Mutating a nanobody against a HigA antidote protein

The target was a HigA-family addiction module antidote protein from Pseudomonadota: MMHNPPHPGELLRDEVIGALDLSVTEAASRLAMSRVALSRVLNGKAGISPDLAVRLEQAGASTARAWLAMQANYDLWCAMQHKQPPVRRLQDATDETGTADAYGHA

The starting nanobody, numbered sequentially rather than by an antibody scheme, was: QVKLEESGGGLVQAGGSLRLSCAASGRTFSIHVAGWFRQTPGKERELVAAIASRIGFIHYADSVKGRFTISRDNAKSTVYLQMNSLKPEDTAVYYCAARVRGELGWYWGPGTQVTVSS

The predicted pose of the binder on its target:
């Protein structure tokens, strides 16, 4: 059964803002962003941007790389949950080391 | 449901130390933040320290930084507050508190009195 990672905005809401007992308005003020923009992140309507990740690190909440990694993992999981359009290989059958199917492979 | 119960309060001379414990029971796996508040008569409860369970975020009030340390033992579902270099201003009722995933607000313990004599 596939695990559904939480949106990183939910972790920010629950694990940082919740621990600080801050209102969304006060948290937004400290992070130098509008309340509306922060609320969208906390409710999973927007991702954690690189700018927000840097500000979270400067504010003492984990590292920017950790926030971006969490966001990337969530986004990748979401992309894997839907069918992609047909794609063609970028690699043609011109290199023997990686393309056995076209020539009667083992 | 989560139930919280503090222990370790008491009377101590200024400069001394106390260790508060908070035992959690019930749906403890749902706790994402645990912490300590304190309240003196006539004032609002103030957040003293908090520890988040997944990303390891720890917060201290400025008035206790360097003197108090919050920690947890997940196997025992217990949160601790080590209070060193106590001052008379630290005299208060200390409440253990927890936030549960998907719920607003804090669950509260009944509180434990800490009295620091000068």
């Amino acid at each position: 059964m596939m695990h559904n990672p939480p949106h990183p905005g939910e972790l920010l809401r629950d694990e940082v803002i919740g621990a600080l007992d801050l209102s969304v308005t006060e948290a937004a003020s400290r992070l130098a962003m509008s309340r509306v923009a922060l609320s969208r992140v906390l409710n999973g309507k927007a991702g954690i941007s690189p700018d927000l990740a840097v500000r979270l690190e400067q504010a003492g909440a984990s590292t920017a790389r950790a926030w971006l990694a969490m966001q990337a993992n969530y986004d990748l999981w979401c992309a894997m949950q839907h069918k992609q359009p047909p794609v063609r290989r970028l690699q043609d059958a011109t290199d023997e080391t990686g393309t056995a199917d076209a020539y009667g492979h083992a | 449901q989560v139930k919280l119960e503090e222990s370790g309060g008491g009377l101590v001379q200024a400069g001394g130390s106390l260790r508060l414990s908070c035992a959690a029971s019930g749906r403890t796996f749902s706790i994402h933040v645990a912490g300590w508040f304190r309240q003196t008569p006539g004032k609002e409860r103030e957040l003293v320290a908090a520890i988040a369970s997944r990303i390891g975020f720890i917060h201290y009030a400025d008035s206790v930084k360097g003197r108090f340390t919050i920690s947890r033992d997940n196997a025992k579902s217990t949160v601790y507050l080590q209070m060193n270099s106590l001052k008379p201003e630290d005299t208060a009722v200390y409440y253990c508190a927890a936030r549960v995933r998907g719920e607003l607000g804090w669950y509260w313990g009944p509180g434990t009195q800490v009295t620091v004599s000068s």

All structures and binding outcomes here were predictions, with no affinity measurements behind them.

1. I55L raised the predicted affinity. In the binder's CDR2, I55 had rested against target E15 and W67 and made a backbone hydrogen bond to E15. Leucine kept all of that and also reached target L11 and M70. It is the same size as isoleucine but branches farther from the backbone, which probably suited this hydrophobic patch. Elsewhere, binder H32 picked up target D14, while binder F57 lost touch with target A61. This candidate became the baseline.

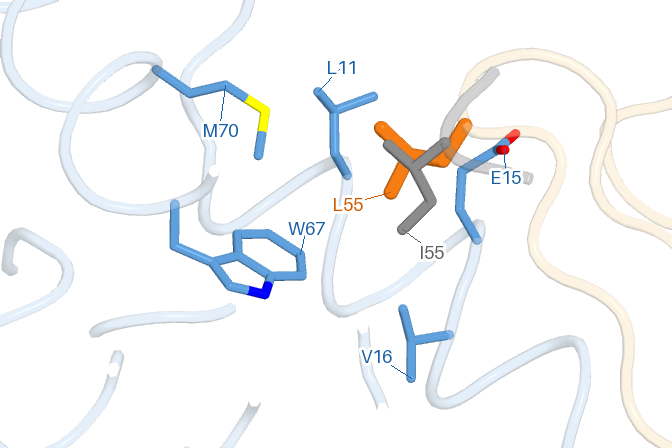
I55L beside target L11, E15, W67 and M70, with the old side chain gray, the new one orange and the target's residues blue. Throughout, dashed lines are the polar contacts of just the one model drawn; the description keeps to bonds found in a majority of the models.

2. A52Q came out far behind in the prediction. The small CDR2 alanine had sat directly against target E15. With glutamine there was no reliable model of the complex, so no new contacts could be read, but a lack of room for the longer side chain was a reasonable guess. The baseline kept A52.

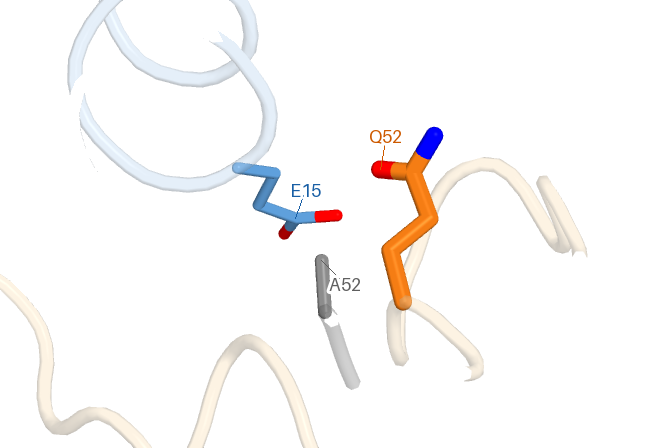
A52Q shown with target E15.

3. R54T+F57H ranked worse, and neither mutation was kept. At binder position 54, threonine retained the contact with target L11 and the backbone bond to E15, and traded arginine's packing on E15 for a hydrogen bond. Binder F57 had covered target V16, A19 and L20, whereas histidine turned toward A61 and S62 and hydrogen-bonded to the latter. The binder also lost hydrogen bonds from H32, S53 and R99. Uncovering a nonpolar surface was a plausible cost, although the two mutations could not be judged separately.

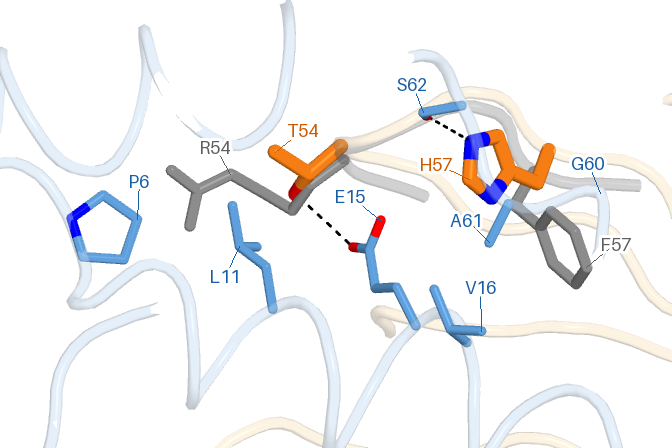
R54T+F57H with target L11, E15, V16, A61 and S62.

4. With L55W, predicted affinity fell steeply. Tryptophan still touched target W67 and M70 and kept the backbone bond to E15, but it exchanged leucine's packing on L11 and E15 for V16 and S62. Neighboring binder R54 also stopped packing against E15. The broad, rigid ring seemed unable to sit where leucine had, so hydrophobicity alone was apparently not enough. L55 stayed.

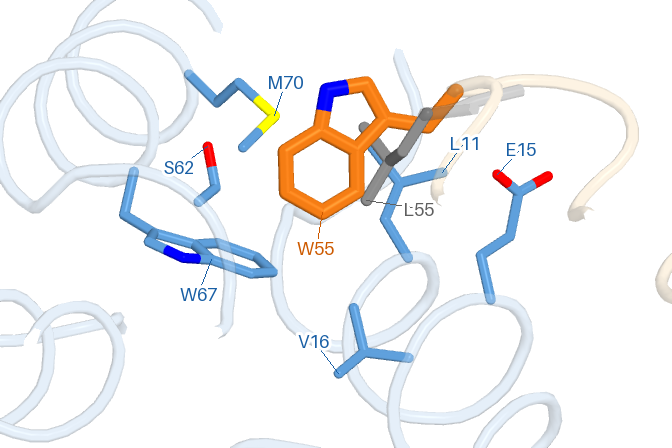
L55W among target L11, E15, V16, S62, W67 and M70.

5. L55R+F57Y was expected to be a much weaker binder and was dropped. The original binder residues had covered target L11, W67 and M70 on one side and V16, A19 and L20 on the other. The candidate could not be placed on the target with confidence. Bringing a charge and a hydroxyl to these nonpolar surfaces may have been costly, since both groups need water or polar partners, but either mutation could have been responsible.

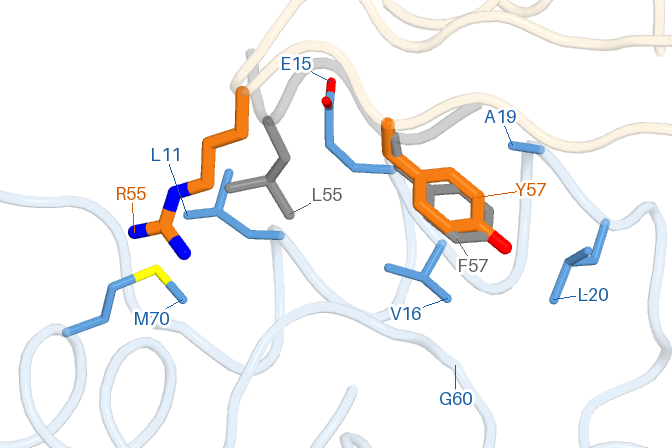
L55R+F57Y laid onto the earlier design's pose, near target L11, V16, A19, L20 and M70.

6. V33K ranked far worse. In CDR1, the valine had lain against target A19, and the lysine version gave no dependable binding geometry. Target D14, E15 and D21 were nearby, which might make a positive charge look attractive. The likelier reading was that a long, charged side chain did not fit a spot occupied by a compact, nonpolar one. The baseline was unchanged.

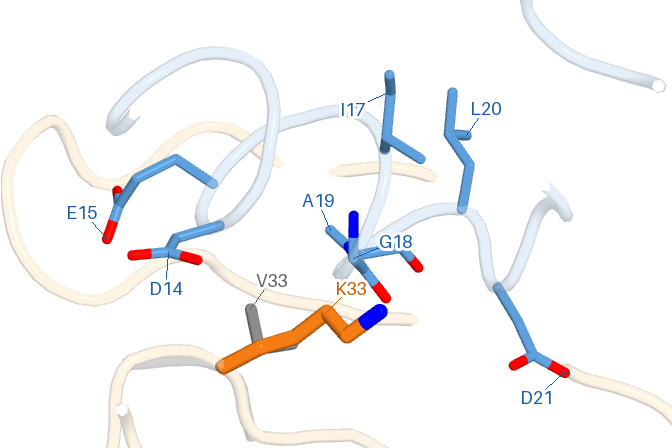
V33K laid onto the earlier design's pose, with target D14, E15, A19 and D21.

7. A52S+R54I came out ahead in the prediction. Binder S52 preserved alanine's close contact with target E15 and added a hydrogen bond to it. Binder I54 did what arginine had done, touching target L11 and E15 and bonding to E15 through the backbone. The new hydrogen bond, gained with very little added bulk, was the most visible explanation, though this pair did not isolate it. Both mutations entered the baseline.

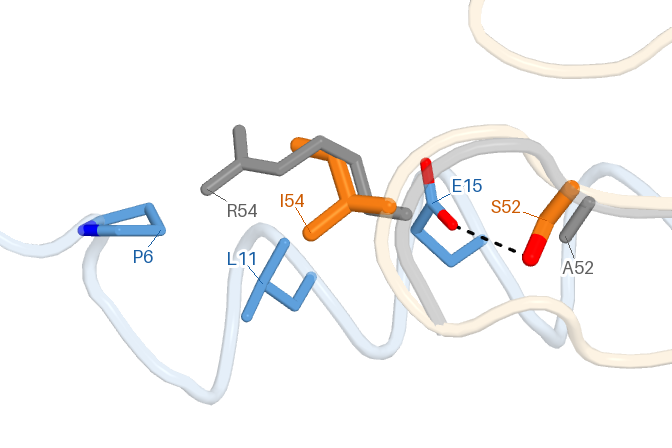
A52S+R54I next to target P6, L11 and E15.

8. For H32A+S53D, predicted affinity rose. Alanine at binder position 32 still touched target D14, as histidine had. Binder D53 kept the backbone bond to target E15 but gave up serine's other hydrogen bond and put a negative charge near that glutamate, which would normally be unfavorable. Meanwhile, binder V33 gained contact with E15 and binder G102 made a backbone bond to D14, while binder R99 lost its bond to the target G18 backbone. Slightly different seating of the loops may have outweighed the repulsion, but the contacts did not settle the cause. The pair was carried forward.

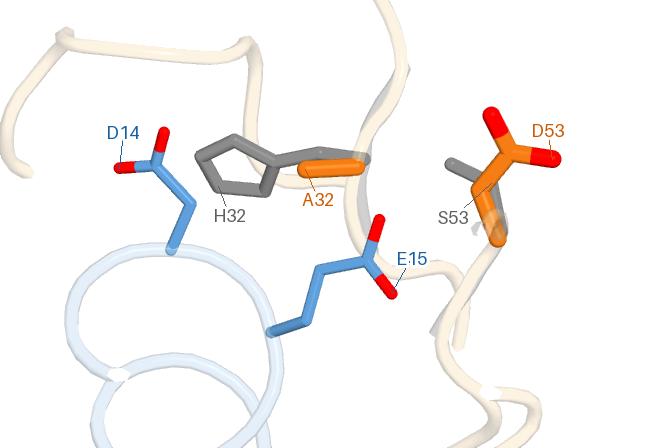
H32A+S53D alongside target D14 and E15.

9. H59M+G102Y fell behind the baseline in the prediction and was set aside. Methionine at binder position 59 lay against target L20 just as histidine had, and tyrosine at CDR3 position 102 retained glycine's backbone bond to target D14. The contacts therefore did not explain the drop. Glycine allows backbone shapes that other residues resist, so loop strain was one possibility.

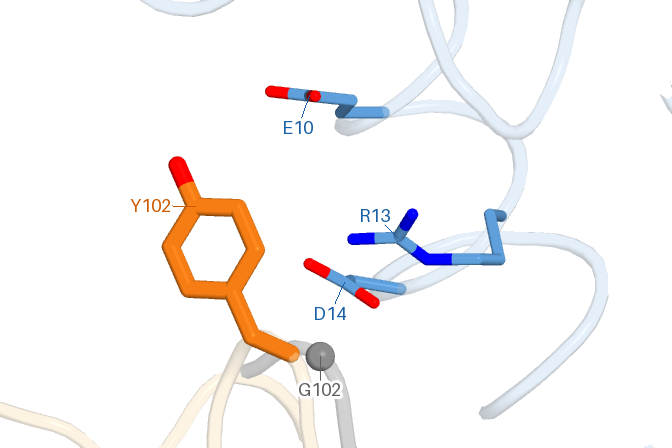
G102Y near target E10, R13 and D14.

10. D53R left the predicted affinity about where it was. Replacing the binder's aspartate removed the like-charge pairing with target E15, but arginine only grazed E15, formed no salt bridge and lacked the earlier backbone bond. Those effects may have canceled, or charge may simply have mattered little here. D53 remained in the baseline.

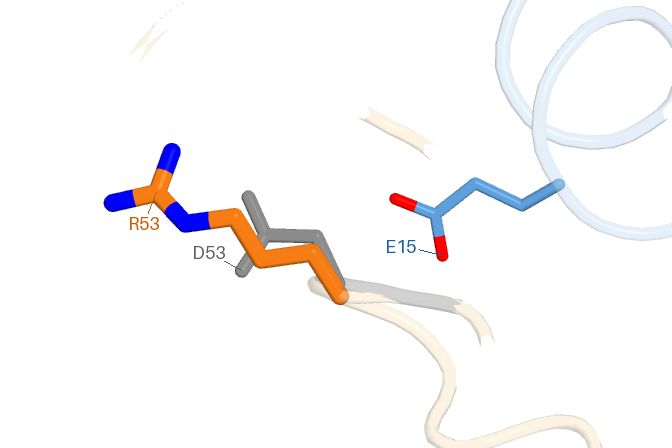
D53R shown with target E15.

11. L55S+W106F ranked much worse. Binder S55 hydrogen-bonded to target E15 but no longer reached L11, W67 or M70. In CDR3, W106 had both packed against and hydrogen-bonded to target D21, while phenylalanine, which has no ring NH to donate, merely brushed G18. Binder S52 also lost its bond to E15, and binder A50 came away from target A19. Each mutation removed interactions that looked useful, so the loss could not be assigned to one, and neither was retained.

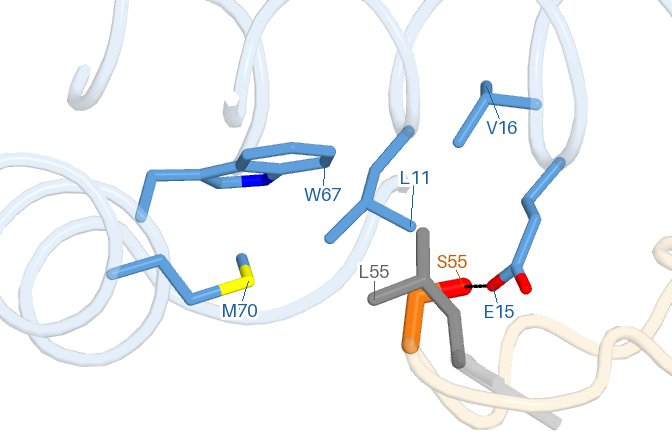
L55S with target L11, E15, V16, W67 and M70.

12. S52R sharply lowered the predicted affinity. Where the binder's serine had hydrogen-bonded to target E15, arginine bonded to that residue's backbone without forming a salt bridge. The binder shifted on the target, separating its L47 from L20, its A50 from A19 and its L55 from L11. Together with the glutamine result, this suggested that position 52 had room only for a small residue, so serine stayed.

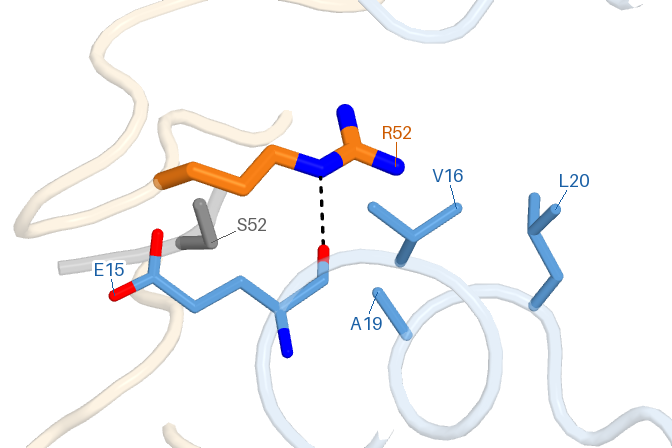
S52R beside target E15, V16, A19 and L20.

13. I54R, a return to the starting residue, ranked about level with the baseline. Both binder residues touched target L11 and made the backbone bond to E15, and arginine added some packing against E15. The position seemed to tolerate quite different side chains, perhaps because its hydrogen bond came from the main chain. This also hinted that A52S had supplied the gain in candidate 7, although the background had since changed. I54 was kept.

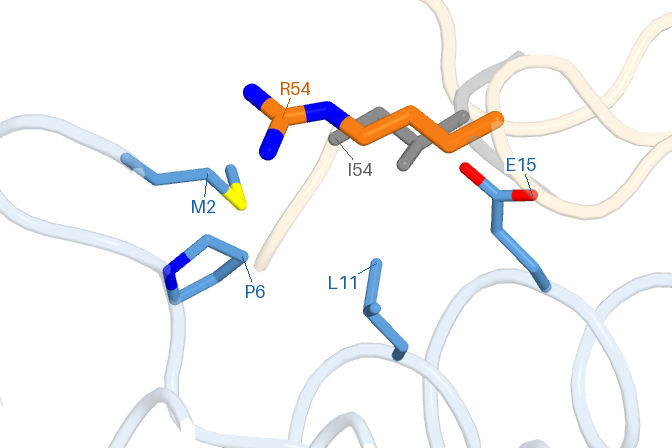
I54R near target M2, P6, L11 and E15.

14. V33Y was expected to bind far more weakly and was not adopted. The binder's valine had by now nestled against both target E15 and A19, but tyrosine touched only A19. Binder A50 and F57 lost A19 as well, and binder L47 lost target L20. The large ring probably acted as a wedge, holding neighboring residues off the target helix.

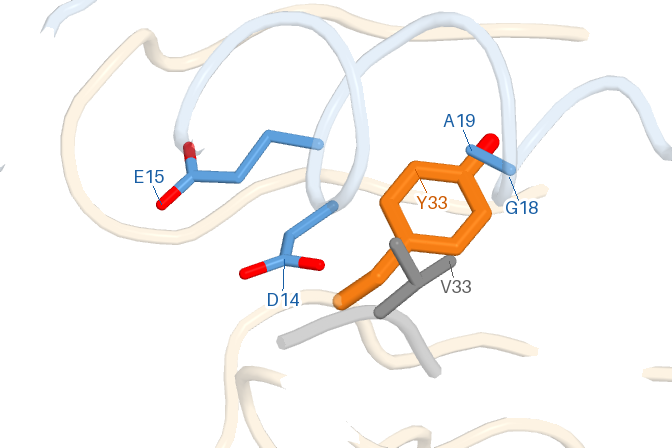
V33Y against target D14, E15, G18 and A19.

15. L55D+G102R finished well behind in the prediction. Binder D55 gave up leucine's packing and its backbone bond to target E15, finding only a hydrogen bond to target S62. Binder R102 kept the backbone bond to target D14 and gained a salt bridge with target E10. Nearby, binder I54 moved from target L11 to W67, and binder S52 switched its bond to the E15 backbone. Losing the hydrophobic anchor probably outweighed the salt bridge, though G102R was never tested alone. The baseline stood.

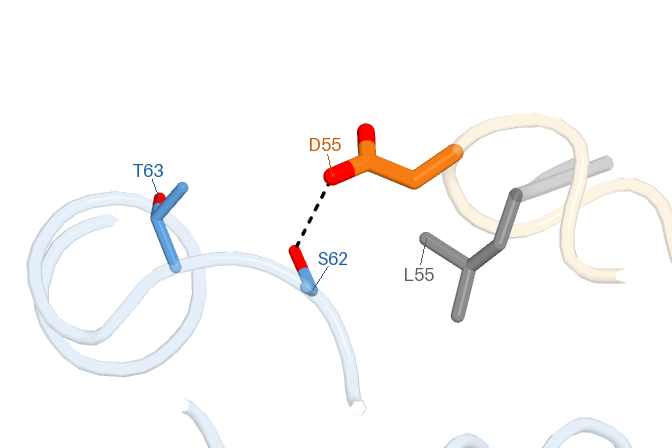
L55D with target S62 and T63, the old binder laid onto the new pose.

16. V33I ranked worse, so valine stayed. Isoleucine retained the contacts with target E15 and A19 and extended to D14 and G18. Binder R99 regained its bond to the G18 backbone, and binder R101 packed against D14. These added contacts did not account for the decline. Since lysine and tyrosine had also lost here, even one extra carbon may have crowded the site.

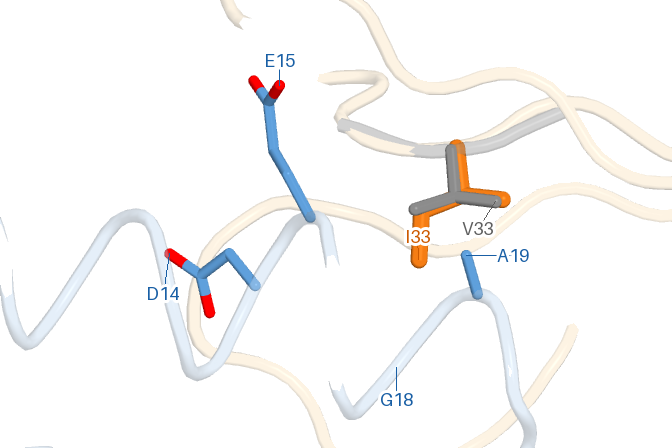
V33I among target D14, E15, G18 and A19.

The best design was candidate 8, which carried H32A+A52S+S53D+R54I+I55L and ranked far better than the start, with a confidently modelled interface: QVKLEESGGGLVQAGGSLRLSCAASGRTFSIAVAGWFRQTPGKERELVAAISDILGFIHYADSVKGRFTISRDNAKSTVYLQMNSLKPEDTAVYYCAARVRGELGWYWGPGTQVTVSS

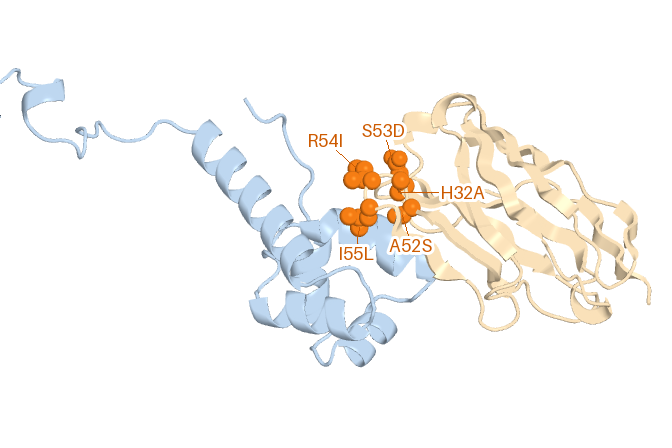
The whole final complex, with the target pale blue, the binder pale orange and the side chains that differ from the start as orange spheres.

Overall, the predictions favored a close fit along the target's helical stretch around D14 to L20. Target E15 was central, with backbone bonds from binder positions 53 to 55, a hydrogen bond from S52 and a salt bridge from R101. At binder position 55, the preferred side chain was leucine, covering target L11, W67 and M70. Binder F57 supplied a nonpolar ring for target V16, A19 and L20, supported by L47, A50 and H59. In CDR3, R99 and W106 paired with target D21 through a salt bridge and a hydrogen bond, and the G102 backbone held D14, although none of these was changed alone.

The models also favored a small residue at binder position 52 and valine at 33, while positions 53 and 54 were more forgiving. They argued against added bulk at 33 or 52 and against tryptophan at 55. Every candidate that made 55 or 57 more polar also ranked worse, though always with a second mutation present. Despite the acidic target surface, no added positive charge produced a better-ranked candidate, and fit appeared to matter more.